The target is a heavy metal-binding domain-containing protein from Leuconostoc.

Target sequence: MSVNVVKDAISGIKGILGGKSNSYSEEFSKGRELALVALKSQAALLSANIIIDVCVDYNQFVNSDIMLIVVTARGTAAVIE

Starting binder: MNSKIIDLKIIGSATKNEDGSYTLQVKVVLARVSSEDIDDEIIEKVEKLMEEVLEKYEDELKSSKKVKLTVTVIFKVKN

Here is the predicted structure of the unmutated complex.
Amino acid sequence: MSVNVVKDAISGIKGILGGKSNSYSEEFSKGRELALVALKSQAALLSANIIIDVCVDYNQFVNSDIMLIVVTARGTAAVIE
Amino acid sequence: MNSKIIDLKIIGSATKNEDGSYTLQVKVVLARVSSEDIDDEIIEKVEKLMEEVLEKYEDELKSSKKVKLTVTVIFKVKN
Repeated sequence: MSVNVVKDAISGIKGILGGKSNSYSEEFSKGRELALVALKSQAALLSANIIIDVCVDYNQFVNSDIMLIVVTARGTAAVIE
Repeated sequence: MNSKIIDLKIIGSATKNEDGSYTLQVKVVLARVSSEDIDDEIIEKVEKLMEEVLEKYEDELKSSKKVKLTVTVIFKVKN
């Protein structure tokens, strides 16, 4: 039932770099910003005023001359009155 | 500033959870994008496309008071 983002997104490419890649990369920072903005935008469009349980996961896949930046943000949109 | 996003794709699906809530899964795929291309303008484009996904599943999502959101942003760098 839980979301397995990494396996669904781009599992055709090997070379997962994991936590090492999430330290100091501007690419991950921009991806994080985009993912969180998209998460917040979805919640706002649903008329939610809060997102709880927010998690951000980072993955990088490198294969030959291709690098994939994968940033997953998750959370629960809700309304607190 | 170098090159434009050639392929911007958003794919969404909604799954009903056992507790009656919904999980909205959204994948934002940006192909042939460098880190310099991700700015406020790109963020606004993604927000517009997210509205399209929401519209597609509006009935399911409006009936739920809790929606679990998962957003996966994938961009492919030429290097």

Every structure and binding outcome here is computed, and none is measured.

## Mutant 1: positions 53 and 73

Problem: The binder's Val53 has no steady contact, while Val73 lies against target Leu34 and Ala35 and pairs its backbone with target Val71. What if we mutate valine 53 to asparagine and valine 73 to phenylalanine?

Solution: The mutant ranks worse, so the starting design remains the running best. The pose shifts, Phe73 loses touch with the target, and Asn53 only grazes target Gln42. The ring may be too large for the valine's place, though either mutation could contribute.

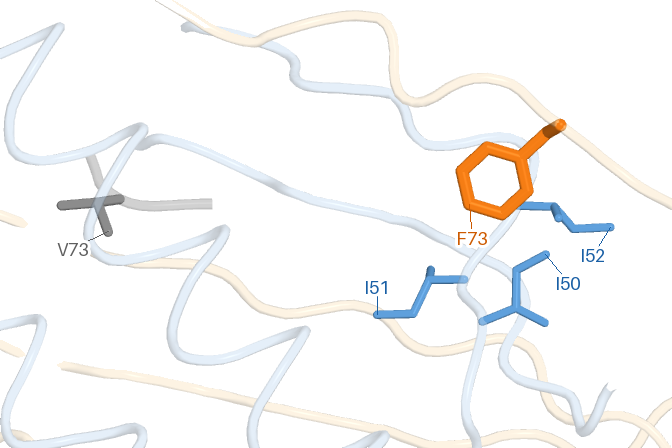
Valine 73 to phenylalanine near target Ile50, Ile51 and Ile52, with the old side chain gray, the new one orange and target residues blue. Only one of the repeated predictions is pictured each time, with dashes for its possible hydrogen bonds; a bond that most other predictions lack is treated as absent in the text.

## Mutant 2: position 68

Problem: The binder's Lys68 brushes target Gly75 and Thr76. How does lysine 68 to histidine fare?

Solution: The predicted effect is neutral, and the mutation is dropped. His68 rests on target Thr76 and hydrogen-bonds to it, so an added bond need not bring a gain.

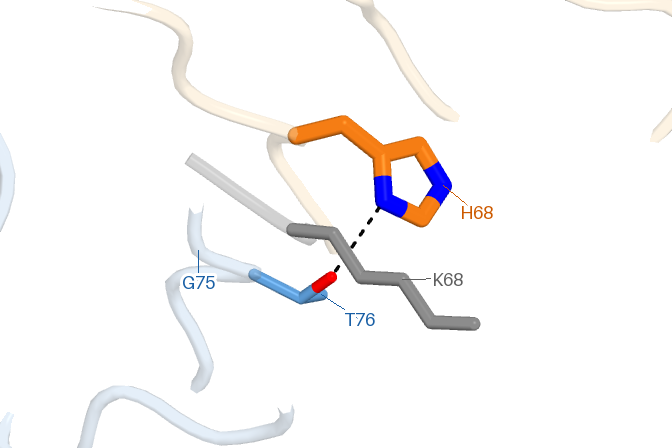
Lysine 68 to histidine, with target Gly75 and Thr76.

## Mutant 3: position 70

Problem: The binder's Thr70 leans on target Arg74. What does threonine 70 to tyrosine do?

Solution: It ranks about the same and is not kept. Tyr70 meets the same arginine, and its ring finds no new partner.

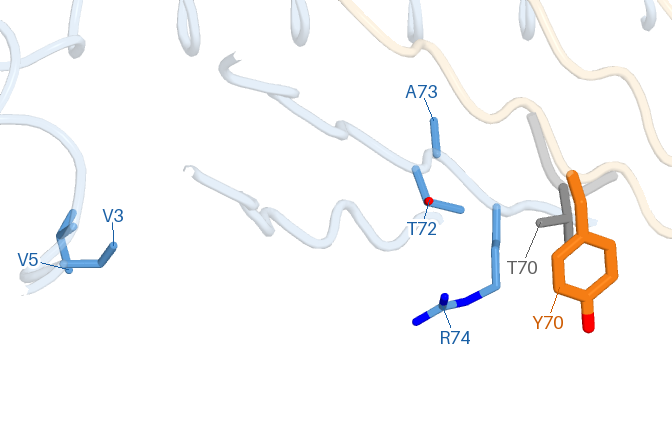
Threonine 70 to tyrosine, with target Thr72, Ala73 and Arg74.

## Mutant 4: positions 18, 26 and 53

Problem: The binder's Glu18 and Val53 make no steady contact, and Val26 skims target Gln42. What follows from glutamate 18 to alanine, valine 26 to proline and valine 53 to lysine?

Solution: This mutant is far less likely to bind, by the model, and is discarded. No reliable pose emerges. Position 26 lies in a binder strand, where proline cannot donate a backbone hydrogen bond. A disrupted fold is plausible, but proline is not tested alone.

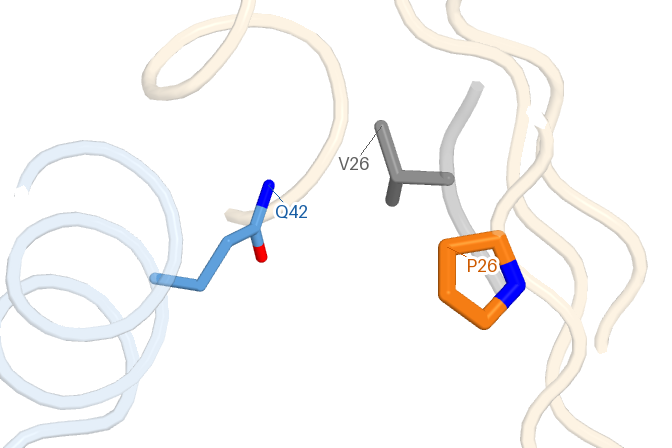
Valine 26 to proline, overlaid on the earlier pose, with target Gln42.

## Mutant 5: positions 50, 66 and 68

Problem: The binder's Met50 sits against target Ala38 and Gln42, while Lys66 and Lys68 lightly touch the strand around target Thr76. What about methionine 50 to lysine, lysine 66 to threonine and lysine 68 to asparagine?

Solution: Predicted binding is little changed, and the running best stands. The binder docks differently, with Lys50 grazing target Leu68 and neither Thr66 nor Asn68 in steady contact. A similar rank can conceal a different pose.

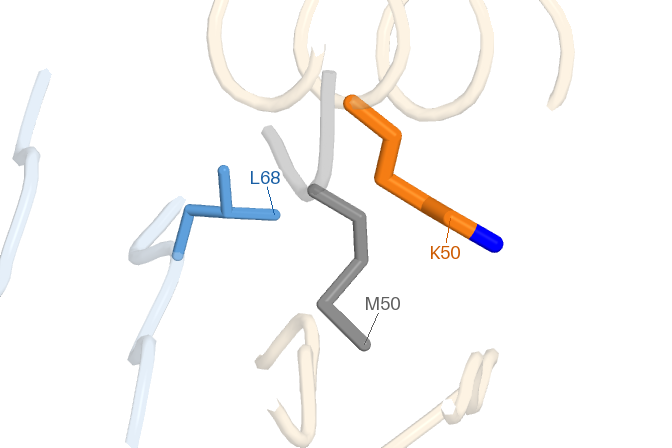
Methionine 50 to lysine, with target Leu68.

## Mutant 6: position 70

Problem: The binder's Thr70 still meets target Arg74. What happens with threonine 70 to tryptophan?

Solution: The ranking holds level, so threonine stays. Trp70 reaches target Thr72 as well as Arg74, while binder Leu54 loses target Leu46. This site seems to tolerate rings without rewarding them.

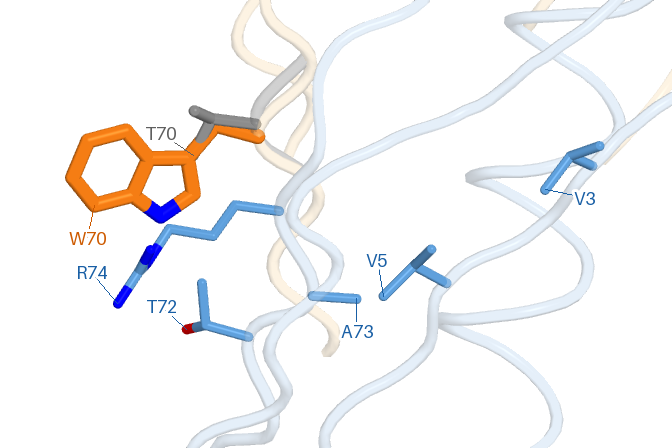
Threonine 70 to tryptophan, with target Thr72, Ala73 and Arg74.

## Mutant 7: positions 50, 51 and 69

Problem: The binder's Met50 contacts target Ala38 and Gln42, Glu51 contacts Leu45, and Leu69 nestles among Leu39, Gln42, Ala43 and Ala77. How do methionine 50 to phenylalanine, glutamate 51 to aspartate and leucine 69 to isoleucine perform together?

Solution: The mutant is expected to be a weaker binder and is set aside. Phe50 loses target Gln42, the shorter Asp51 hardly reaches Leu45, and Ile69 loses Ala77. Packing on target Leu34 and Val37 also thins, suggesting a poorer overall fit with no single culprit.

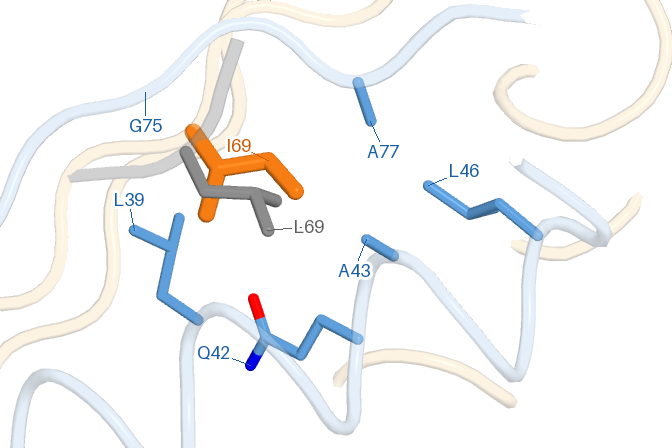
Leucine 69 to isoleucine, with target Leu39, Gln42, Ala43 and Ala77.

## Mutant 8: position 54

Problem: The binder's helical Leu54 touches target Leu45 and Leu46. What is the effect of leucine 54 to valine?

Solution: It is predicted to bind more tightly and becomes the running best. Val54 keeps both leucines and adds target Gln42. Binder Met50 gains target Ser41, and binder Ser35 hydrogen-bonds to target Glu26. The smaller hydrophobic side chain may let the helices settle closer.

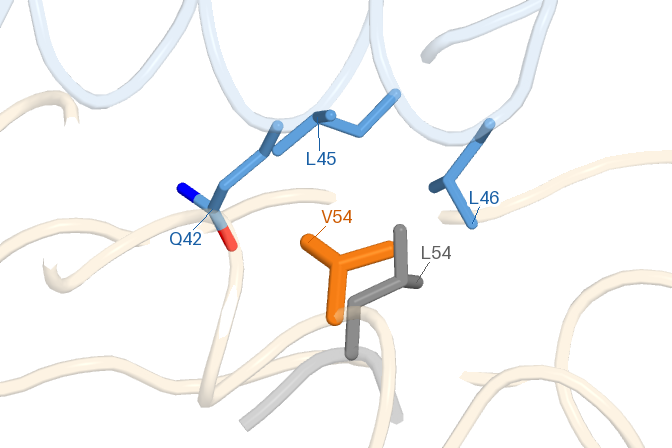
Leucine 54 to valine, with target Gln42, Leu45 and Leu46.

## Mutant 9: positions 66, 74 and 76

Problem: The binder's Lys66 touches target Thr76, Ile74 touches Leu68 and Val70, and Lys76 touches Ile66 and Leu68. What comes of lysine 66 to glutamine, isoleucine 74 to valine and lysine 76 to arginine?

Solution: The predicted effect is negligible, and none is carried forward. Gln66 and Arg76 keep the same partners, while Val74 gives up target Leu68. These conservative swaps appear to be tolerated.

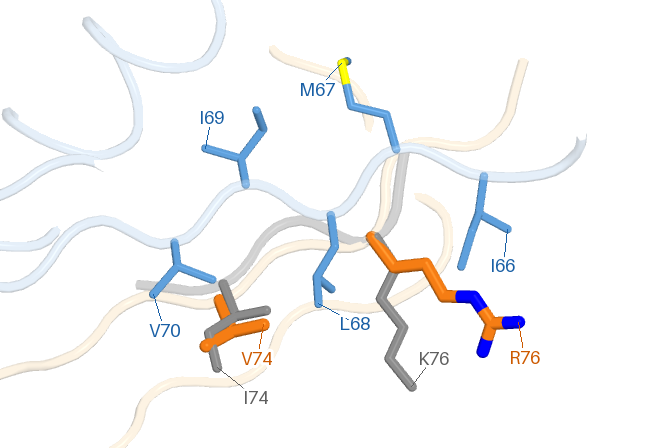
Lysine 76 to arginine and isoleucine 74 to valine, with target Ile66, Leu68 and Val70.

## Mutant 10: positions 30 and 61

Problem: The binder's Leu30 grazes target Leu34, and Leu61 rests on Leu46. What if we mutate leucine 30 to phenylalanine and leucine 61 to isoleucine?

Solution: Binding is predicted to be weaker, so both leucines stay. Phe30 presses on target Leu34 and Ile61 keeps Leu46. Binder Asp40 gains a salt bridge to target Lys14, but binder Ser35 loses Glu26. This rearrangement may cost more than it adds.

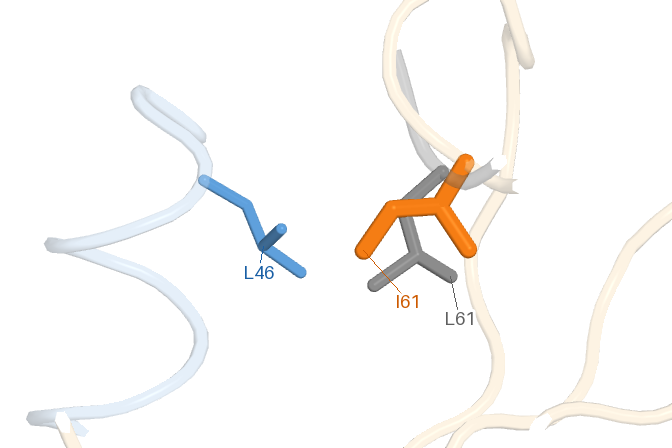
Leucine 61 to isoleucine, with target Leu46.

## Mutant 11: position 30

Problem: The binder's Leu30, in a strand, only just reaches target Leu34. How does leucine 30 to valine compare?

Solution: It ranks worse and is dropped. Val30 has no steady target contact. Since the phenylalanine mutant also falls behind, leucine may best fit the binder's own core, though the interface contacts do not settle this.

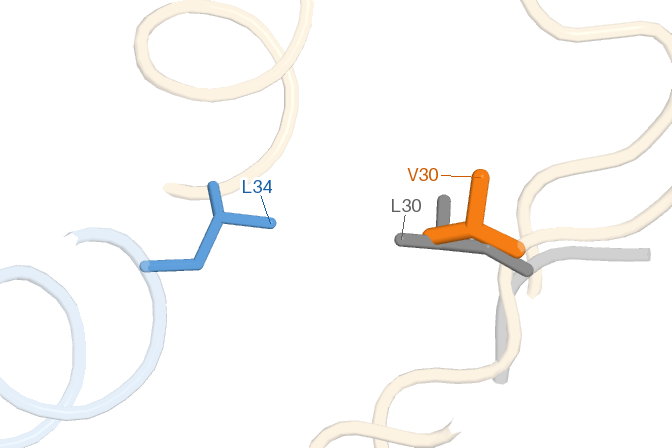
Leucine 30 to valine, with target Leu34.

## Mutant 12: positions 22 and 47

Problem: The binder's Tyr22 makes no steady contact, and Glu47 lies on target Val37. What do tyrosine 22 to tryptophan and glutamate 47 to leucine bring?

Solution: The predicted effect is positive, and both join the running best. Leu47 covers target Val37 and Ala38, and binder Lys62 gains Leu46, although some contacts elsewhere fade. Leucine probably suits this nonpolar patch better than a charged residue. Trp22 stays off the target but could help through the fold.

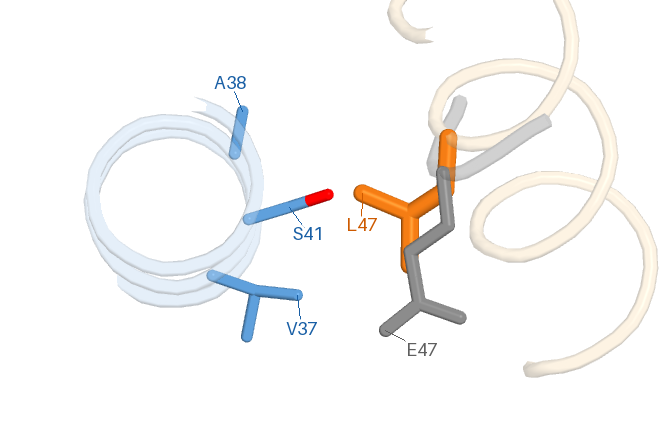
Glutamate 47 to leucine, with target Val37, Ala38 and Ser41.

## Mutant 13: positions 28, 50 and 68

Problem: The binder's Val28 has no steady contact, Met50 meets target Ala38 and Gln42, and Lys68 skims Gly75 and Thr76. What about valine 28 to isoleucine, methionine 50 to serine and lysine 68 to histidine?

Solution: This mutant is expected to be a stronger binder and becomes the running best. Ser50 hydrogen-bonds to target Gln42, His68 does so to Thr76, and Ile28 brushes Ala38. Histidine alone was neutral in mutant 2, so the gain may come from the other mutations or from the combination.

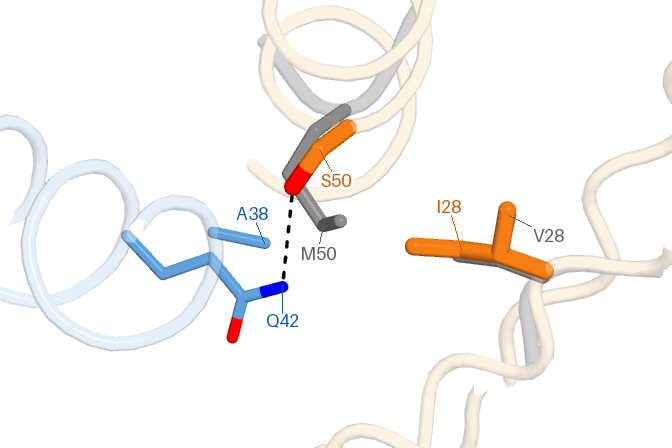
Methionine 50 to serine and valine 28 to isoleucine, with target Ala38 and Gln42.

## Mutant 14: positions 35, 50 and 75

Problem: The binder's Ser35 and Ser50 hydrogen-bond to target Glu26 and Gln42 respectively, and Phe75 spans Glu27, Lys30, Gly31 and Ile69. What follows from serine 35 to valine, serine 50 to glutamate and phenylalanine 75 to leucine?

Solution: It ranks level with the running best, which stays. Val35 loses its hydrogen bond, and Leu75 retains only target Ile69. Glu50 keeps the bond to Gln42 and adds Ala38, perhaps offsetting those losses.

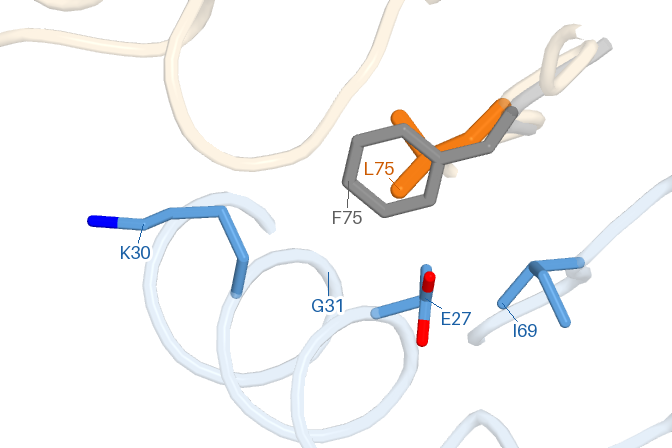
Phenylalanine 75 to leucine, with target Glu27, Lys30, Gly31 and Ile69.

## Mutant 15: positions 25 and 76

Problem: The binder's Gln25 has no steady contact, and Lys76 lies across target Ile66 and Leu68. How do glutamine 25 to asparagine and lysine 76 to leucine fare?

Solution: Predicted binding stays much the same, and neither is kept. Asn25 remains off the target, and Leu76 has the lysine's partners. Lysine's hydrocarbon stem may already supply enough nonpolar contact.

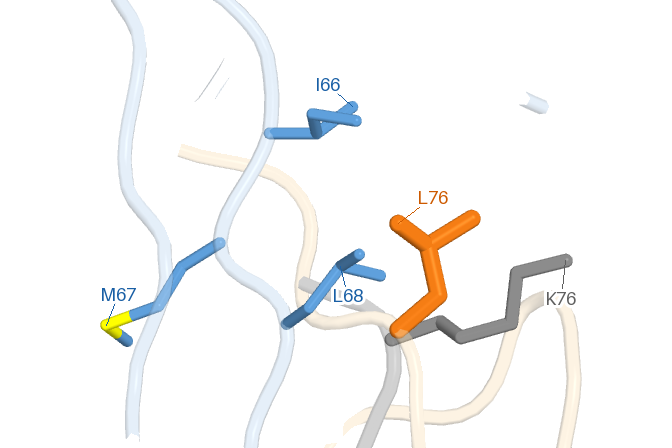
Lysine 76 to leucine, with target Ile66, Met67 and Leu68.

## Mutant 16: position 35

Problem: The binder's loop residue Ser35 touches target Glu26, Glu27 and Lys30, hydrogen-bonding to Glu26. What does serine 35 to isoleucine do?

Solution: The predicted effect is neutral, so serine stays. Ile35 keeps those neighbors without the hydrogen bond, suggesting that the bond is dispensable.

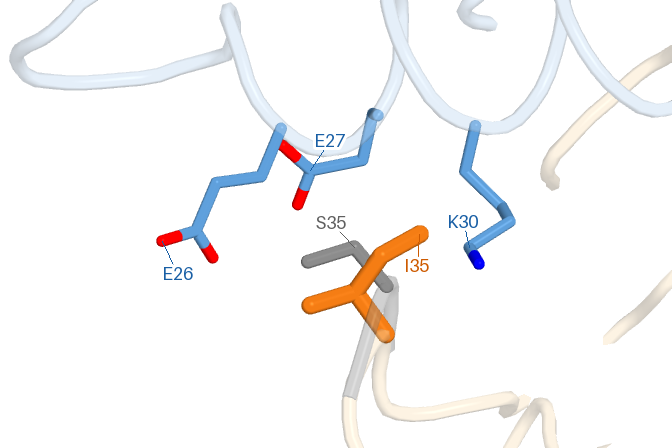
Serine 35 to isoleucine, with target Glu26, Glu27 and Lys30.

## What the target wants

The overall best is mutant 13, which carries Trp22, Ile28, Leu47, Ser50, Val54 and His68. It ranks far better than the start and has a confidently predicted interface.

Final binder: MNSKIIDLKIIGSATKNEDGSWTLQVKIVLARVSSEDIDDEIIEKVLKLSEEVVEKYEDELKSSKKVHLTVTVIFKVKN

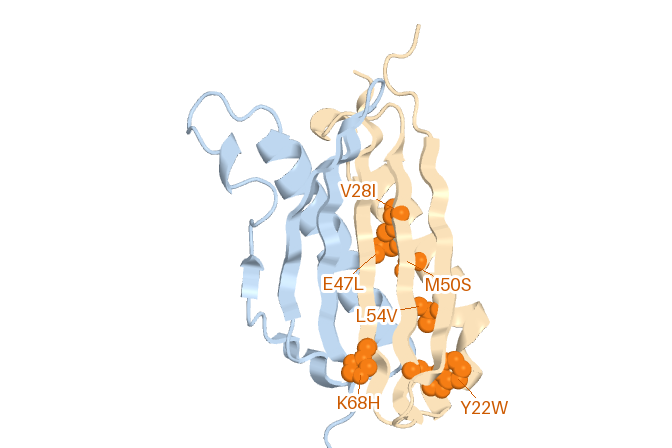
The final complex, with the target pale blue, the binder pale orange and the mutated side chains as orange spheres.

The predictions favor a binder strand, residues 67 to 77, that pairs backbone to backbone with the target's strand. Its Val67, Leu69, Val71, Val73 and Phe75 form a hydrophobic row against the target's helix. Binder positions 68, 70 and 76 accept varied side chains, as does position 35 in the loop.

On the binder's helix, the predictions favor valine at 54 beside target Leu45 and Leu46, the only gain traced to a single mutation. Leucine at 47 over target Val37 and a hydrogen-bonding residue at 50 facing Gln42 also look favorable, though both arrive with other mutations.

The model argues for keeping the binder's Leu30. It also suggests avoiding proline at 26, a bulky ring at 73, and the combination of Phe50, Asp51 and Ile69, although those warnings all come from mutants with several changes.